# Side-chain requirements of a nanobody against a DUF1033 family protein

A tryptophan in a loop is the most distinctive residue of the site considered here, on a DUF1033 family protein from Bacillaceae. The binder is a nanobody of 113 residues. All structures are predictions, and each effect described comes from a computed assessment of the interface rather than from measurement.

Target sequence: MENNWKVIITKSDVEPWWFFENWEEDIEKQWTCPTKEEAVEKFIEELKICKEKYPSIKHKNFTTVAFWNPEEIEFCVACDDDLQIYHGLILMENEKPLLIEGENSLLLEIQKLLKG

Starting nanobody: EVQLVESGGGVVQPGGSLRLSCVASRINYKLPRMAWYRQTPGNQRDWLATIFARRGEFYADSVKGRFTVSRDNAKNTVYLQMNSLRPEDTALYYCRDDLRDYWGQGTLVTVSS

Backbone model:
């Protein structure tokens, strides 16, 4: 029926692909897009911005991406340890990360950007 | 330099249980996010479980409900409790400092009748 495409930015002490209970509390920004193509274009736009902004990047299955600065650390008194802060970028389809299937130019551009 | 040392592997019957331990050997090393992996001959290491400092534990579908990861910060030790073991659980089991990418040497678990 109706599909729901979102691009989501998170800030958290874990990478965006874990989806802990109440992970939505870590959302800093999100866009709801009317089409898959618009969501992919927005995701690529934000991917480029974040790649320029942070020195470190990793991903899971291309559509959940973690960016970080190794110096951006938060001390957790309860843990007695420092926690790495991650800035997450997620391309969502119907409440799950979009699974890229088949081959097209969009996958190639995402791969190129993530391989760096 | 930290050393992670796994122990507790052995031979056990199907349906049995084992508890693995992973001890960090460096003074002032605080256990961060820790993970367990396993490896069978000829295959890549498979992720099993991760325990976070304050976020709890996550498990691979293949072990969910049978394996439990836990930590004892006072002993600088992470545990993997393995219940309802099956022959396909036979593997070399590794712990990993998931933040800094340090690995232990592995401990062998064999599930055989």
């Amino acid at each position: 029926m109706e599909n729901n495409w979102k691009v989501i930015i998170t800030k958290s002490d874990v990478e965006p692909w874990w989806f802990f209970e109440n992970w939505e509390e870590d959302i800093e920004k999100q866009w709801t897009c009317p089409t898959k193509e618009e969501a992919v274009e927005k995701f690529i736009e934000e991917l480029k911005i974040c790649k320029e902004k942070y020195p470190s990047i990793k991903h899971k299955n291309f559509t959940t991406v973690a960016f970080w600065n190794p110096e951006e650390i938060e001390f957790c008194v309860a843990c007695d340890d420092d926690l790495q802060i991650y800035h997450g970028l997620i391309l969502m389809e119907n409440e799950k990360p979009l699974l890229i299937e088949g081959e097209n130019s969009l996958l190639l551009e995402i791969q190129k950007l993530l391989k760096g | 330099e930290v050393q992670l040392v796994e122990s507790g592997g052995g031979v056990v019957q199907p349906g049995g249980s084992l508890r693995l331990s992973c001890v960090a050997s460096r003074i002032n090393y605080k256990l961060p996010r820790m993970a367990w992996y396993r490896q069978t001959p000829g295959n890549q290491r498979d992720w099993l479980a991760t325990i976070f400092a304050r976020r709890g534990e996550f498990y691979a579908d293949s072990v969910k409900g049978r394996f439990t990861v836990s930590r004892d910060n006072a002993k600088n030790t992470v545990y993997l409790q393995m219940n309802s073991l099956r022959p396909e659980d036979t593997a070399l089991y590794y712990c990993r400092d998931d933040l800094r990418d340090y690995w232990g040497q592995g401990t062998l678990v064999t599930v055989s009748s």

Residues are numbered sequentially along each chain, without an antibody numbering scheme. In the starting model, the nanobody's CDR2 lies against target V14, W18 and F20 and forms salt bridges with target D13 and D26, while CDR1 reaches target E15, D80 and D81. Each mutant is built on, and compared with, the best design so far, called the baseline.

## 1. F52Y

The CDR2 edit F52Y reduces predicted binding. In the baseline, F52 rests against target V14, W18 and F20, whereas the mutant cannot be placed with confidence. Tyrosine adds only a hydroxyl, which may be too bulky or too polar for this hydrophobic patch. The baseline keeps F52.

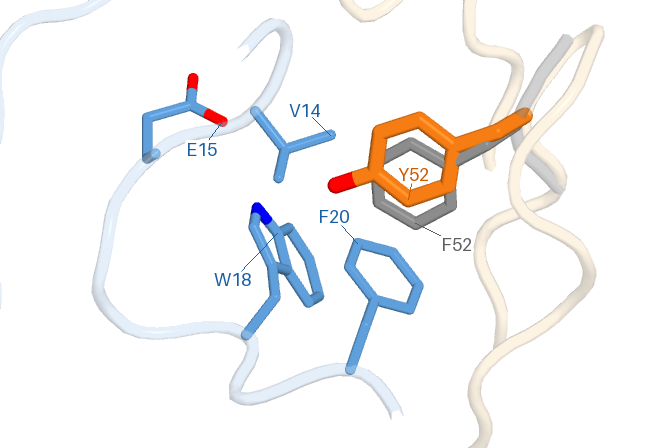
F52Y, overlaid on the earlier design's pose near target V14, E15, W18 and F20, with the old side chain gray, the new one orange and target residues blue. Only one of the repeated predictions is pictured each time, with dashes for its possible hydrogen bonds; the text goes by what most predictions agree on, which may be fewer bonds.

## 2. K30N and R55V

With K30N in CDR1 and R55V in CDR2, computed binding goes down. K30 originally pairs with target D80 and touches D81. R55 forms salt bridges with target D13 and D26, hydrogen-bonds to S12 and lies against V14 and F20. Removing positive charges from an acidic site is a plausible cause, but the mutant has no reliable pose and the edits cannot be separated. Neither is kept.

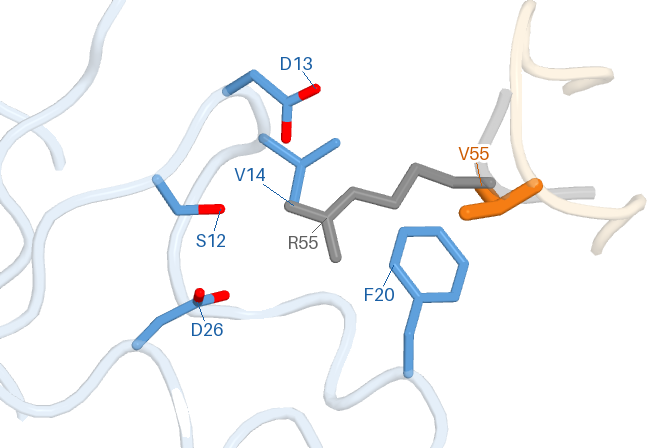
R55V beside target S12, D13, V14, F20 and D26.

## 3. R55A

R55A alone scores below the baseline. Alanine has neither the charged tip that pairs with target D13 and D26 nor the long stem that covers V14 and F20. The model again finds no dependable binding mode, so either loss could be responsible. R55 stays.

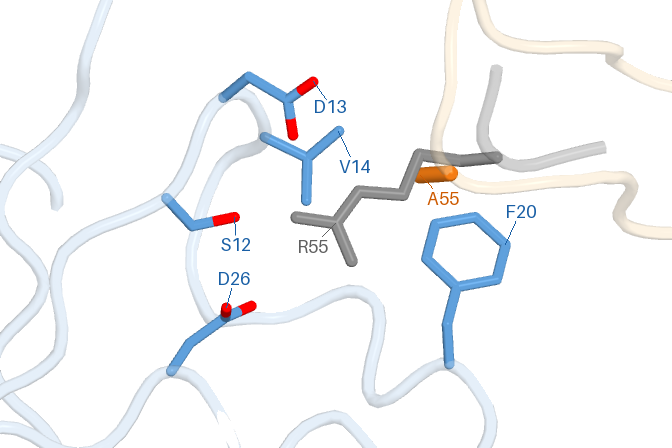
R55A with target S12, D13, V14, F20 and D26.

## 4. P32L and L99Y

Together, P32L in CDR1 and L99Y in CDR3 strengthen the modelled interaction. P32 has no consistent partner, and L99 only grazes target Y86. In the mutant, L32 contacts target D81 and L83, while Y99 lies against L83 and hydrogen-bonds to the backbone of Q84.

Both edits thus engage the same target strand, which may outweigh the loss of the hydrogen bond from binder K30 to the target D80 backbone and of the contact between binder A53 and target C79. Their separate shares are unknown, and both enter the baseline.

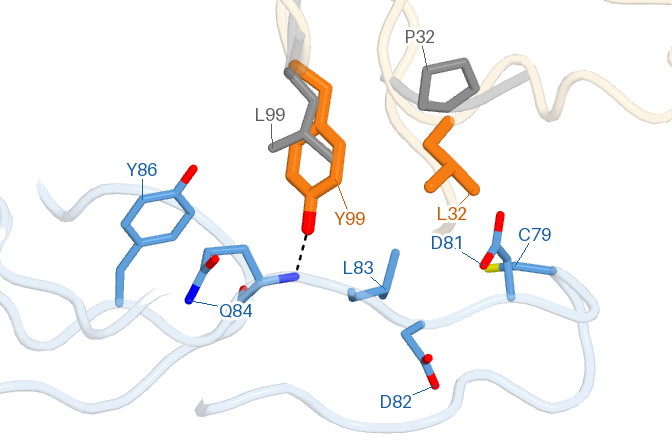
P32L and L99Y along target C79, D81, D82, L83, Q84 and Y86.

## 5. L32Y and F52W

Combining L32Y with F52W is predicted to be strongly deleterious. Larger aromatic side chains replace the leucine against target D81 and L83 and the phenylalanine against target V14, W18 and F20, and no credible complex emerges. Crowding at either position could account for this. The baseline is unchanged.

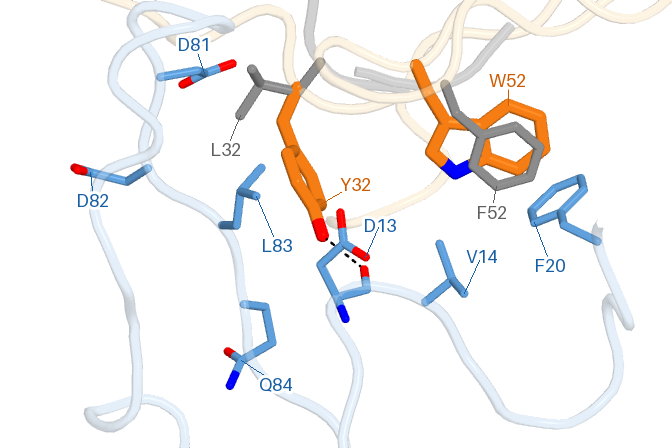
L32Y and F52W among target D13, V14, F20, D81, D82, L83 and Q84.

## 6. L32G

L32G improves predicted binding. Leucine's contacts with target D81 and L83 give way to a hydrogen bond from the glycine backbone to D81. The backbone of binder L31 also bonds to D81, binder A53 moves against it, and binder K30 shifts its packing from target D81 to D82, although binder R55 loses its bond to target S12.

Removing the side chain probably lets the CDR1 main chain approach the aspartate, whose carboxylate is a good hydrogen-bond acceptor. G32 is carried forward.

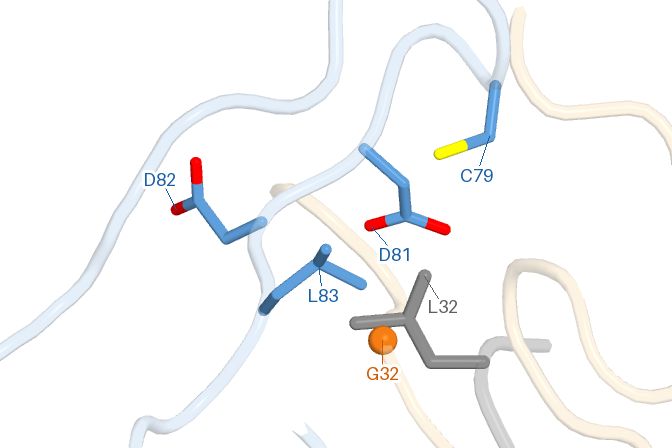
L32G next to target C79, D81, D82 and L83.

## 7. R33Q

Computed binding goes up with R33Q in CDR1. The salt bridge to target E15 becomes a hydrogen bond, and new contacts appear between binder T50 and target W18 and between binder R54 and target L83. A shorter, neutral donor may satisfy E15 while letting neighboring residues settle closer. The gain comes even though binder R96 now lies near the similarly charged target K58. Q33 joins the baseline.

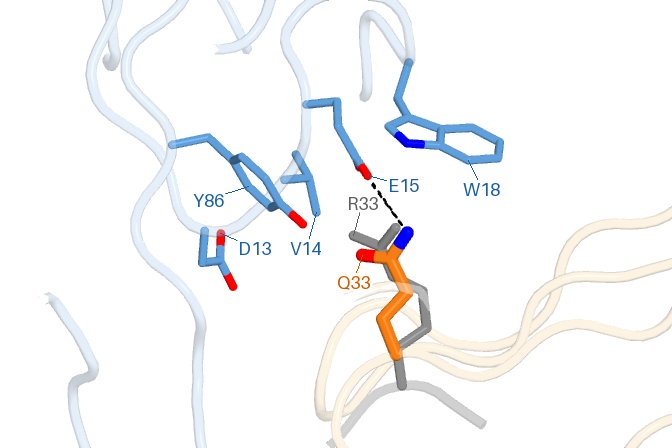
R33Q with target D13, V14, E15, W18 and Y86.

## 8. R54Y and D98W

The mutant carrying R54Y in CDR2 and D98W in CDR3 scores far below the baseline. R54 pairs with target D13 and rests on L83, while D98 only brushes target K58 and Y86. Losing the salt bridge may matter, as may the added bulk, but without a trustworthy pose the cause remains open. Both edits are discarded.

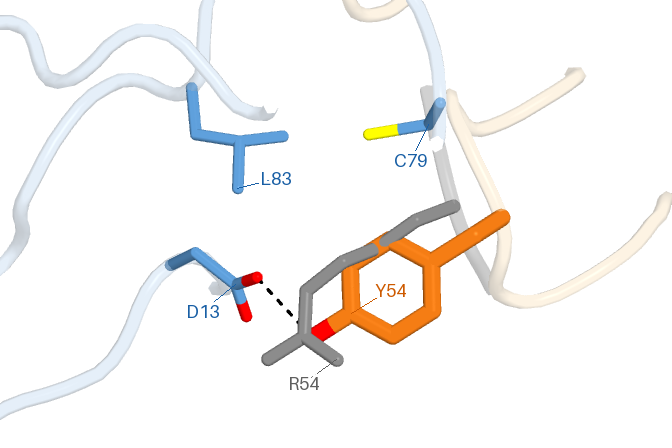
R54Y near target D13, C79 and L83.

## 9. K30L

The modelled interaction gets weaker with K30L. Leucine contacts target D81 and D82 but cannot replace lysine's salt bridge to D80. A purely hydrophobic side chain probably suits this run of aspartates poorly, because it covers carboxylates without offering them hydrogen bonds. K30 is retained.

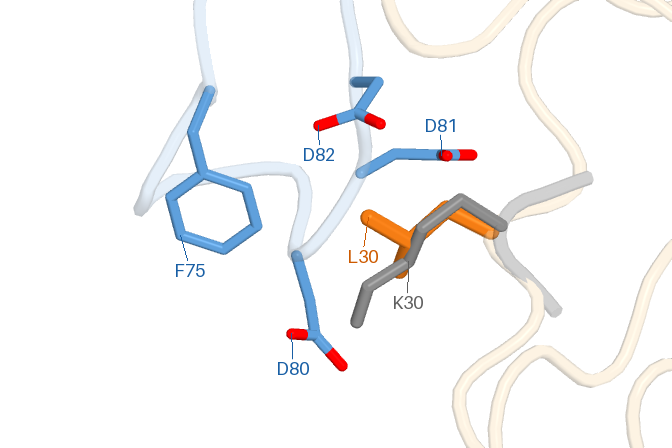
K30L beside target F75, D80, D81 and D82.

## 10. R54N

R54N sharply reduces predicted binding, and the mutant's placement is uncertain. Asparagine is short and uncharged, so it seems unlikely to reproduce either arginine's salt bridge to target D13 or its hydrophobic contact with target L83. The baseline stands.

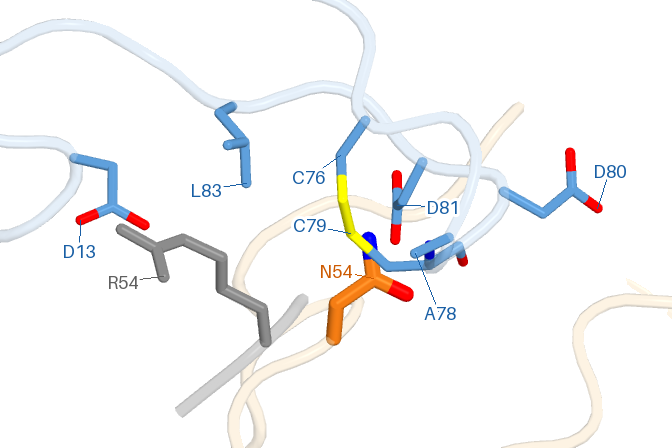
R54N, overlaid on the earlier design's pose, with target D13, C76, A78, C79, D80, D81 and L83.

## 11. R54I

R54I is also predicted to be deleterious, though less severely. Isoleucine lies against target C79 and L83, but the salt bridge to D13 is gone, and binder D98 comes near the likewise negative target E15. Comparison with asparagine suggests that aliphatic packing fulfils part of this position's role, while arginine supplies both packing and charge. R54 remains.

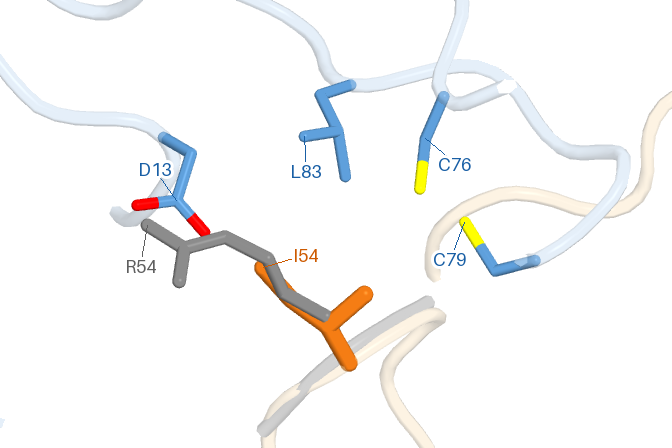
R54I with target D13, C76, C79 and L83.

## 12. Y99M

Computed binding goes down with Y99M. In the current baseline, Y99 hydrogen-bonds to the backbone of target D82 and Q84 and lies along L83, Q84 and Y86. Methionine touches target D82, L83 and Q84 but loses the hydrogen bonds and the Y86 contact. This strand appears to favor a ring with a polar group over a flexible hydrophobic chain, and Y99 is kept.

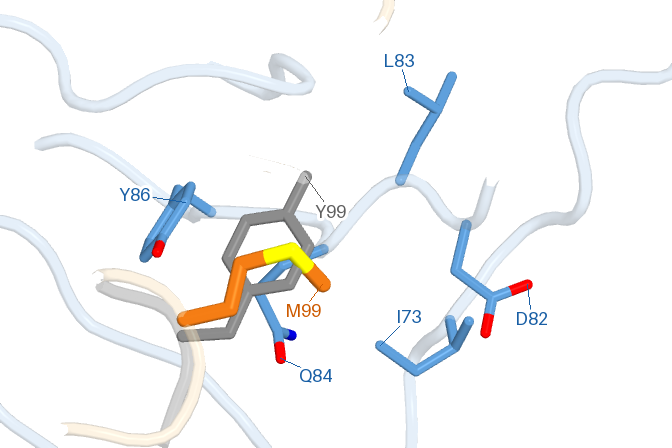
Y99M against target I73, D82, L83, Q84 and Y86.

## 13. T50V

The CDR2 edit T50V is predicted to be roughly neutral. Threonine and valine have similar branched shapes, and each contacts target W18, so the hydroxyl seems to contribute little. With no clear gain, the baseline keeps T50.

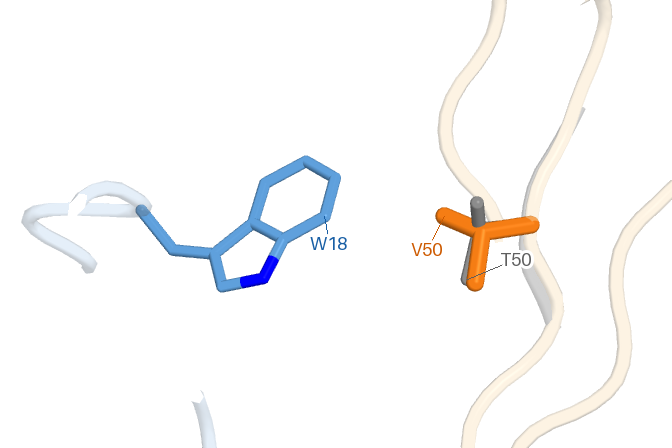
T50V beside target W18.

## 14. G32P

G32P, which restores the starting residue, greatly weakens the modelled interaction. Proline touches target D81 but has no backbone amide hydrogen to donate, and glycine's hydrogen bond disappears. D81 also loses its salt bridge with binder framework residue R71 and its contact with binder A53. New contacts from binder K30 and W47 do not appear to compensate. G32 stays.

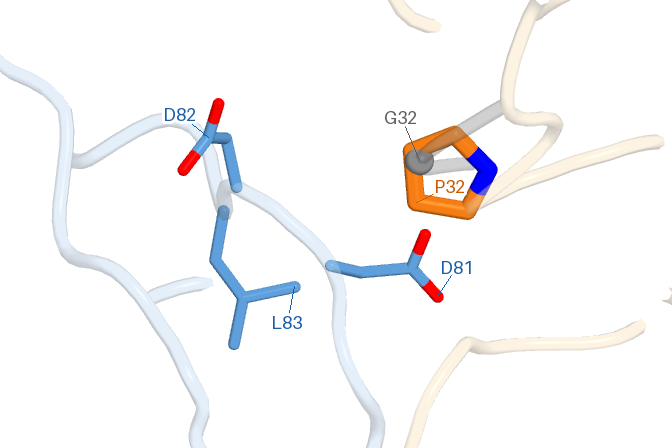
G32P near target D81, D82 and L83.

## 15. G32K

G32K scores far below the baseline. Lysine forms a salt bridge with target D81 and a hydrogen bond to the D82 backbone, yet D81 loses its contacts with the binder's main chain at position 32 and with binder A53 and R71. Since leucine, proline and lysine all fare worse than glycine, a side chain here probably obstructs the close fit around D81, even when its charge is complementary. The edit is dropped.

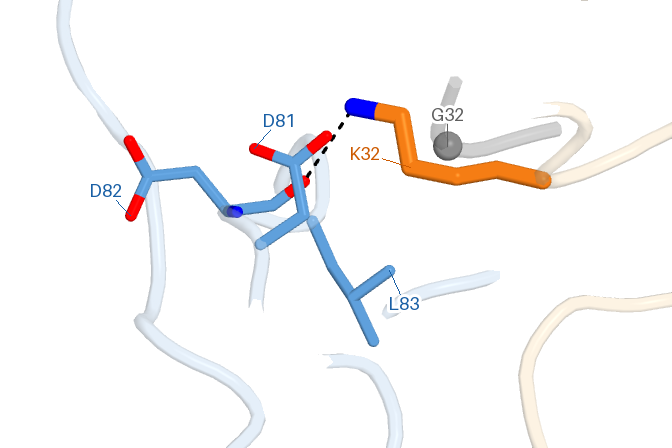
G32K with target D81, D82 and L83.

## 16. A53V and F58R

Predicted binding improves with the CDR2 edits A53V and F58R. Alanine touches only target D81, whereas valine also reaches C79 and L83. At this stage F58 contacts target F20, and arginine spans both W18 and F20. In the binder framework, W47 gains contact with target W18, and N73 exchanges a hydrogen bond to the target C79 backbone for one to D81.

Valine may fill a small hydrophobic gap, and arginine can lie favorably across aromatic rings, but neither edit is tested alone. Both are carried forward.

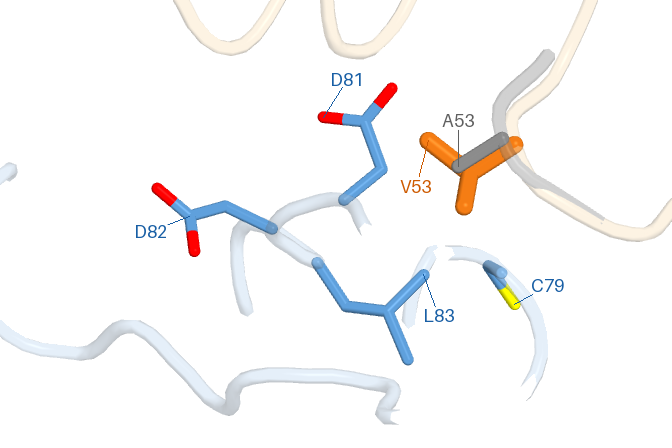
A53V among target C79, D81, D82 and L83.

## 17. Q33H and R55K

With Q33H and R55K, the modelled interaction gets weaker. Histidine touches target V14 in place of glutamine's hydrogen bond to E15, and binder T50 loses contact with target W18. Lysine preserves arginine's salt bridge to target D13 and its packing against V14 and F20. The visible losses point toward position 33, although a cost from lysine cannot be excluded. Neither edit is adopted.

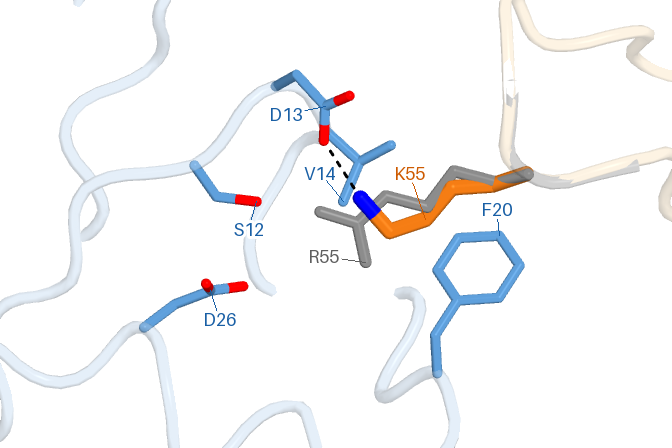
R55K with target S12, D13, V14, F20 and D26.

## 18. K30N

K30N by itself leaves predicted binding essentially unchanged. A hydrogen bond to target D82 replaces the salt bridge to D80, while binder R55 regains its bonds to target S12 and D26. Taken with the leucine mutant, this suggests that position 30 benefits from a polar donor but need not be charged. It also implicates R55V in mutant 2, although that mutant has a different baseline. K30 is retained.

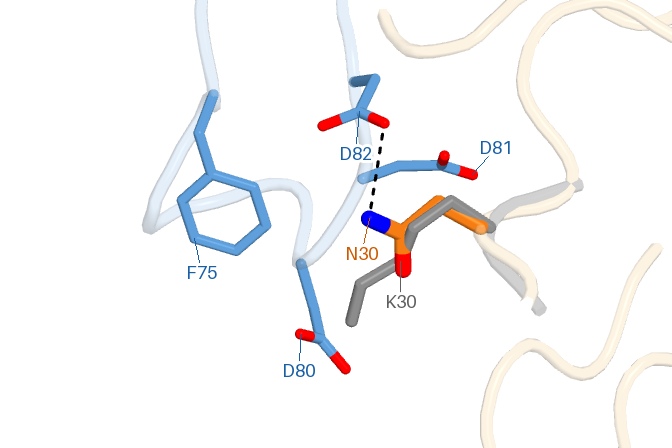
K30N beside target F75, D80, D81 and D82.

## 19. D98W

On its own, D98W lowers computed binding. Tryptophan removes the like-charge pairing with target E15, hydrogen-bonds to that residue and packs against both it and target K58. However, binder Y99 loses its bond to the target D82 backbone, binder T50 leaves target W18, and binder K30 leaves target D81. The large ring may disturb the wider fit more than it helps locally, and D98 stays.

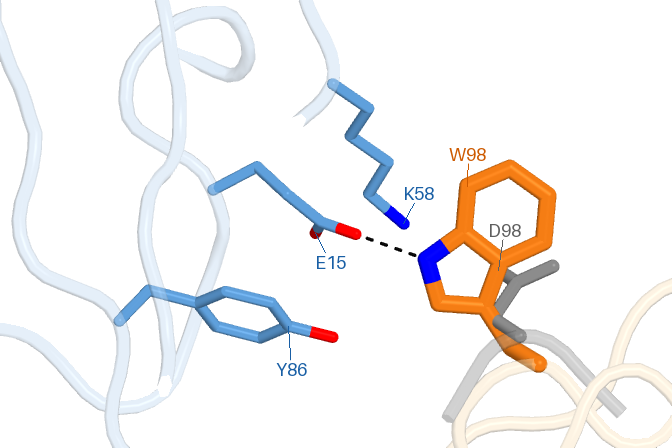
D98W near target E15, K58 and Y86.

## The resulting design and what the target favors

The best design is mutant 16, which differs from the start by P32G, R33Q, A53V, F58R and L99Y. Its interface is modelled with confidence, and its predicted binding is far better than that of the starting nanobody.

Final nanobody: EVQLVESGGGVVQPGGSLRLSCVASRINYKLGQMAWYRQTPGNQRDWLATIFVRRGERYADSVKGRFTVSRDNAKNTVYLQMNSLRPEDTALYYCRDDYRDYWGQGTLVTVSS

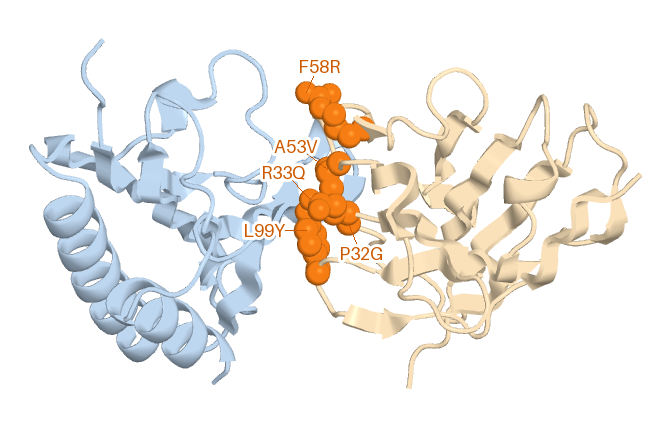
The final complex, with the target pale blue, the binder pale orange and the side chains that differ from the start as orange spheres.

At the hydrophobic patch of target V14, W18 and F20, the predictions favor phenylalanine at binder position 52, flanked by W47, R58 and either threonine or valine at 50. Beside it, target D13 is best served by long, positive side chains that also pack, as binder R54 and R55 do. Target E15 is better matched by glutamine than by arginine at binder position 33.

Along the acidic strand, the predictions favor glycine at binder position 32, where the backbone bonds to target D81 alongside binder R71 and N73. They also favor a polar donor at position 30 and tyrosine at 99 to bond with the target backbone. The small hydrophobic V53 fits against target C79 and L83, though its benefit is established only jointly with R58.

The changes to avoid, by these calculations, are a side chain at binder position 32, a larger or more polar ring at 52, loss of the long cationic residues at 54 and 55, leucine at 30, methionine at 99 and tryptophan at 98. A new salt bridge or hydrogen bond is not predicted to pay off when the surrounding contacts are lost in making it.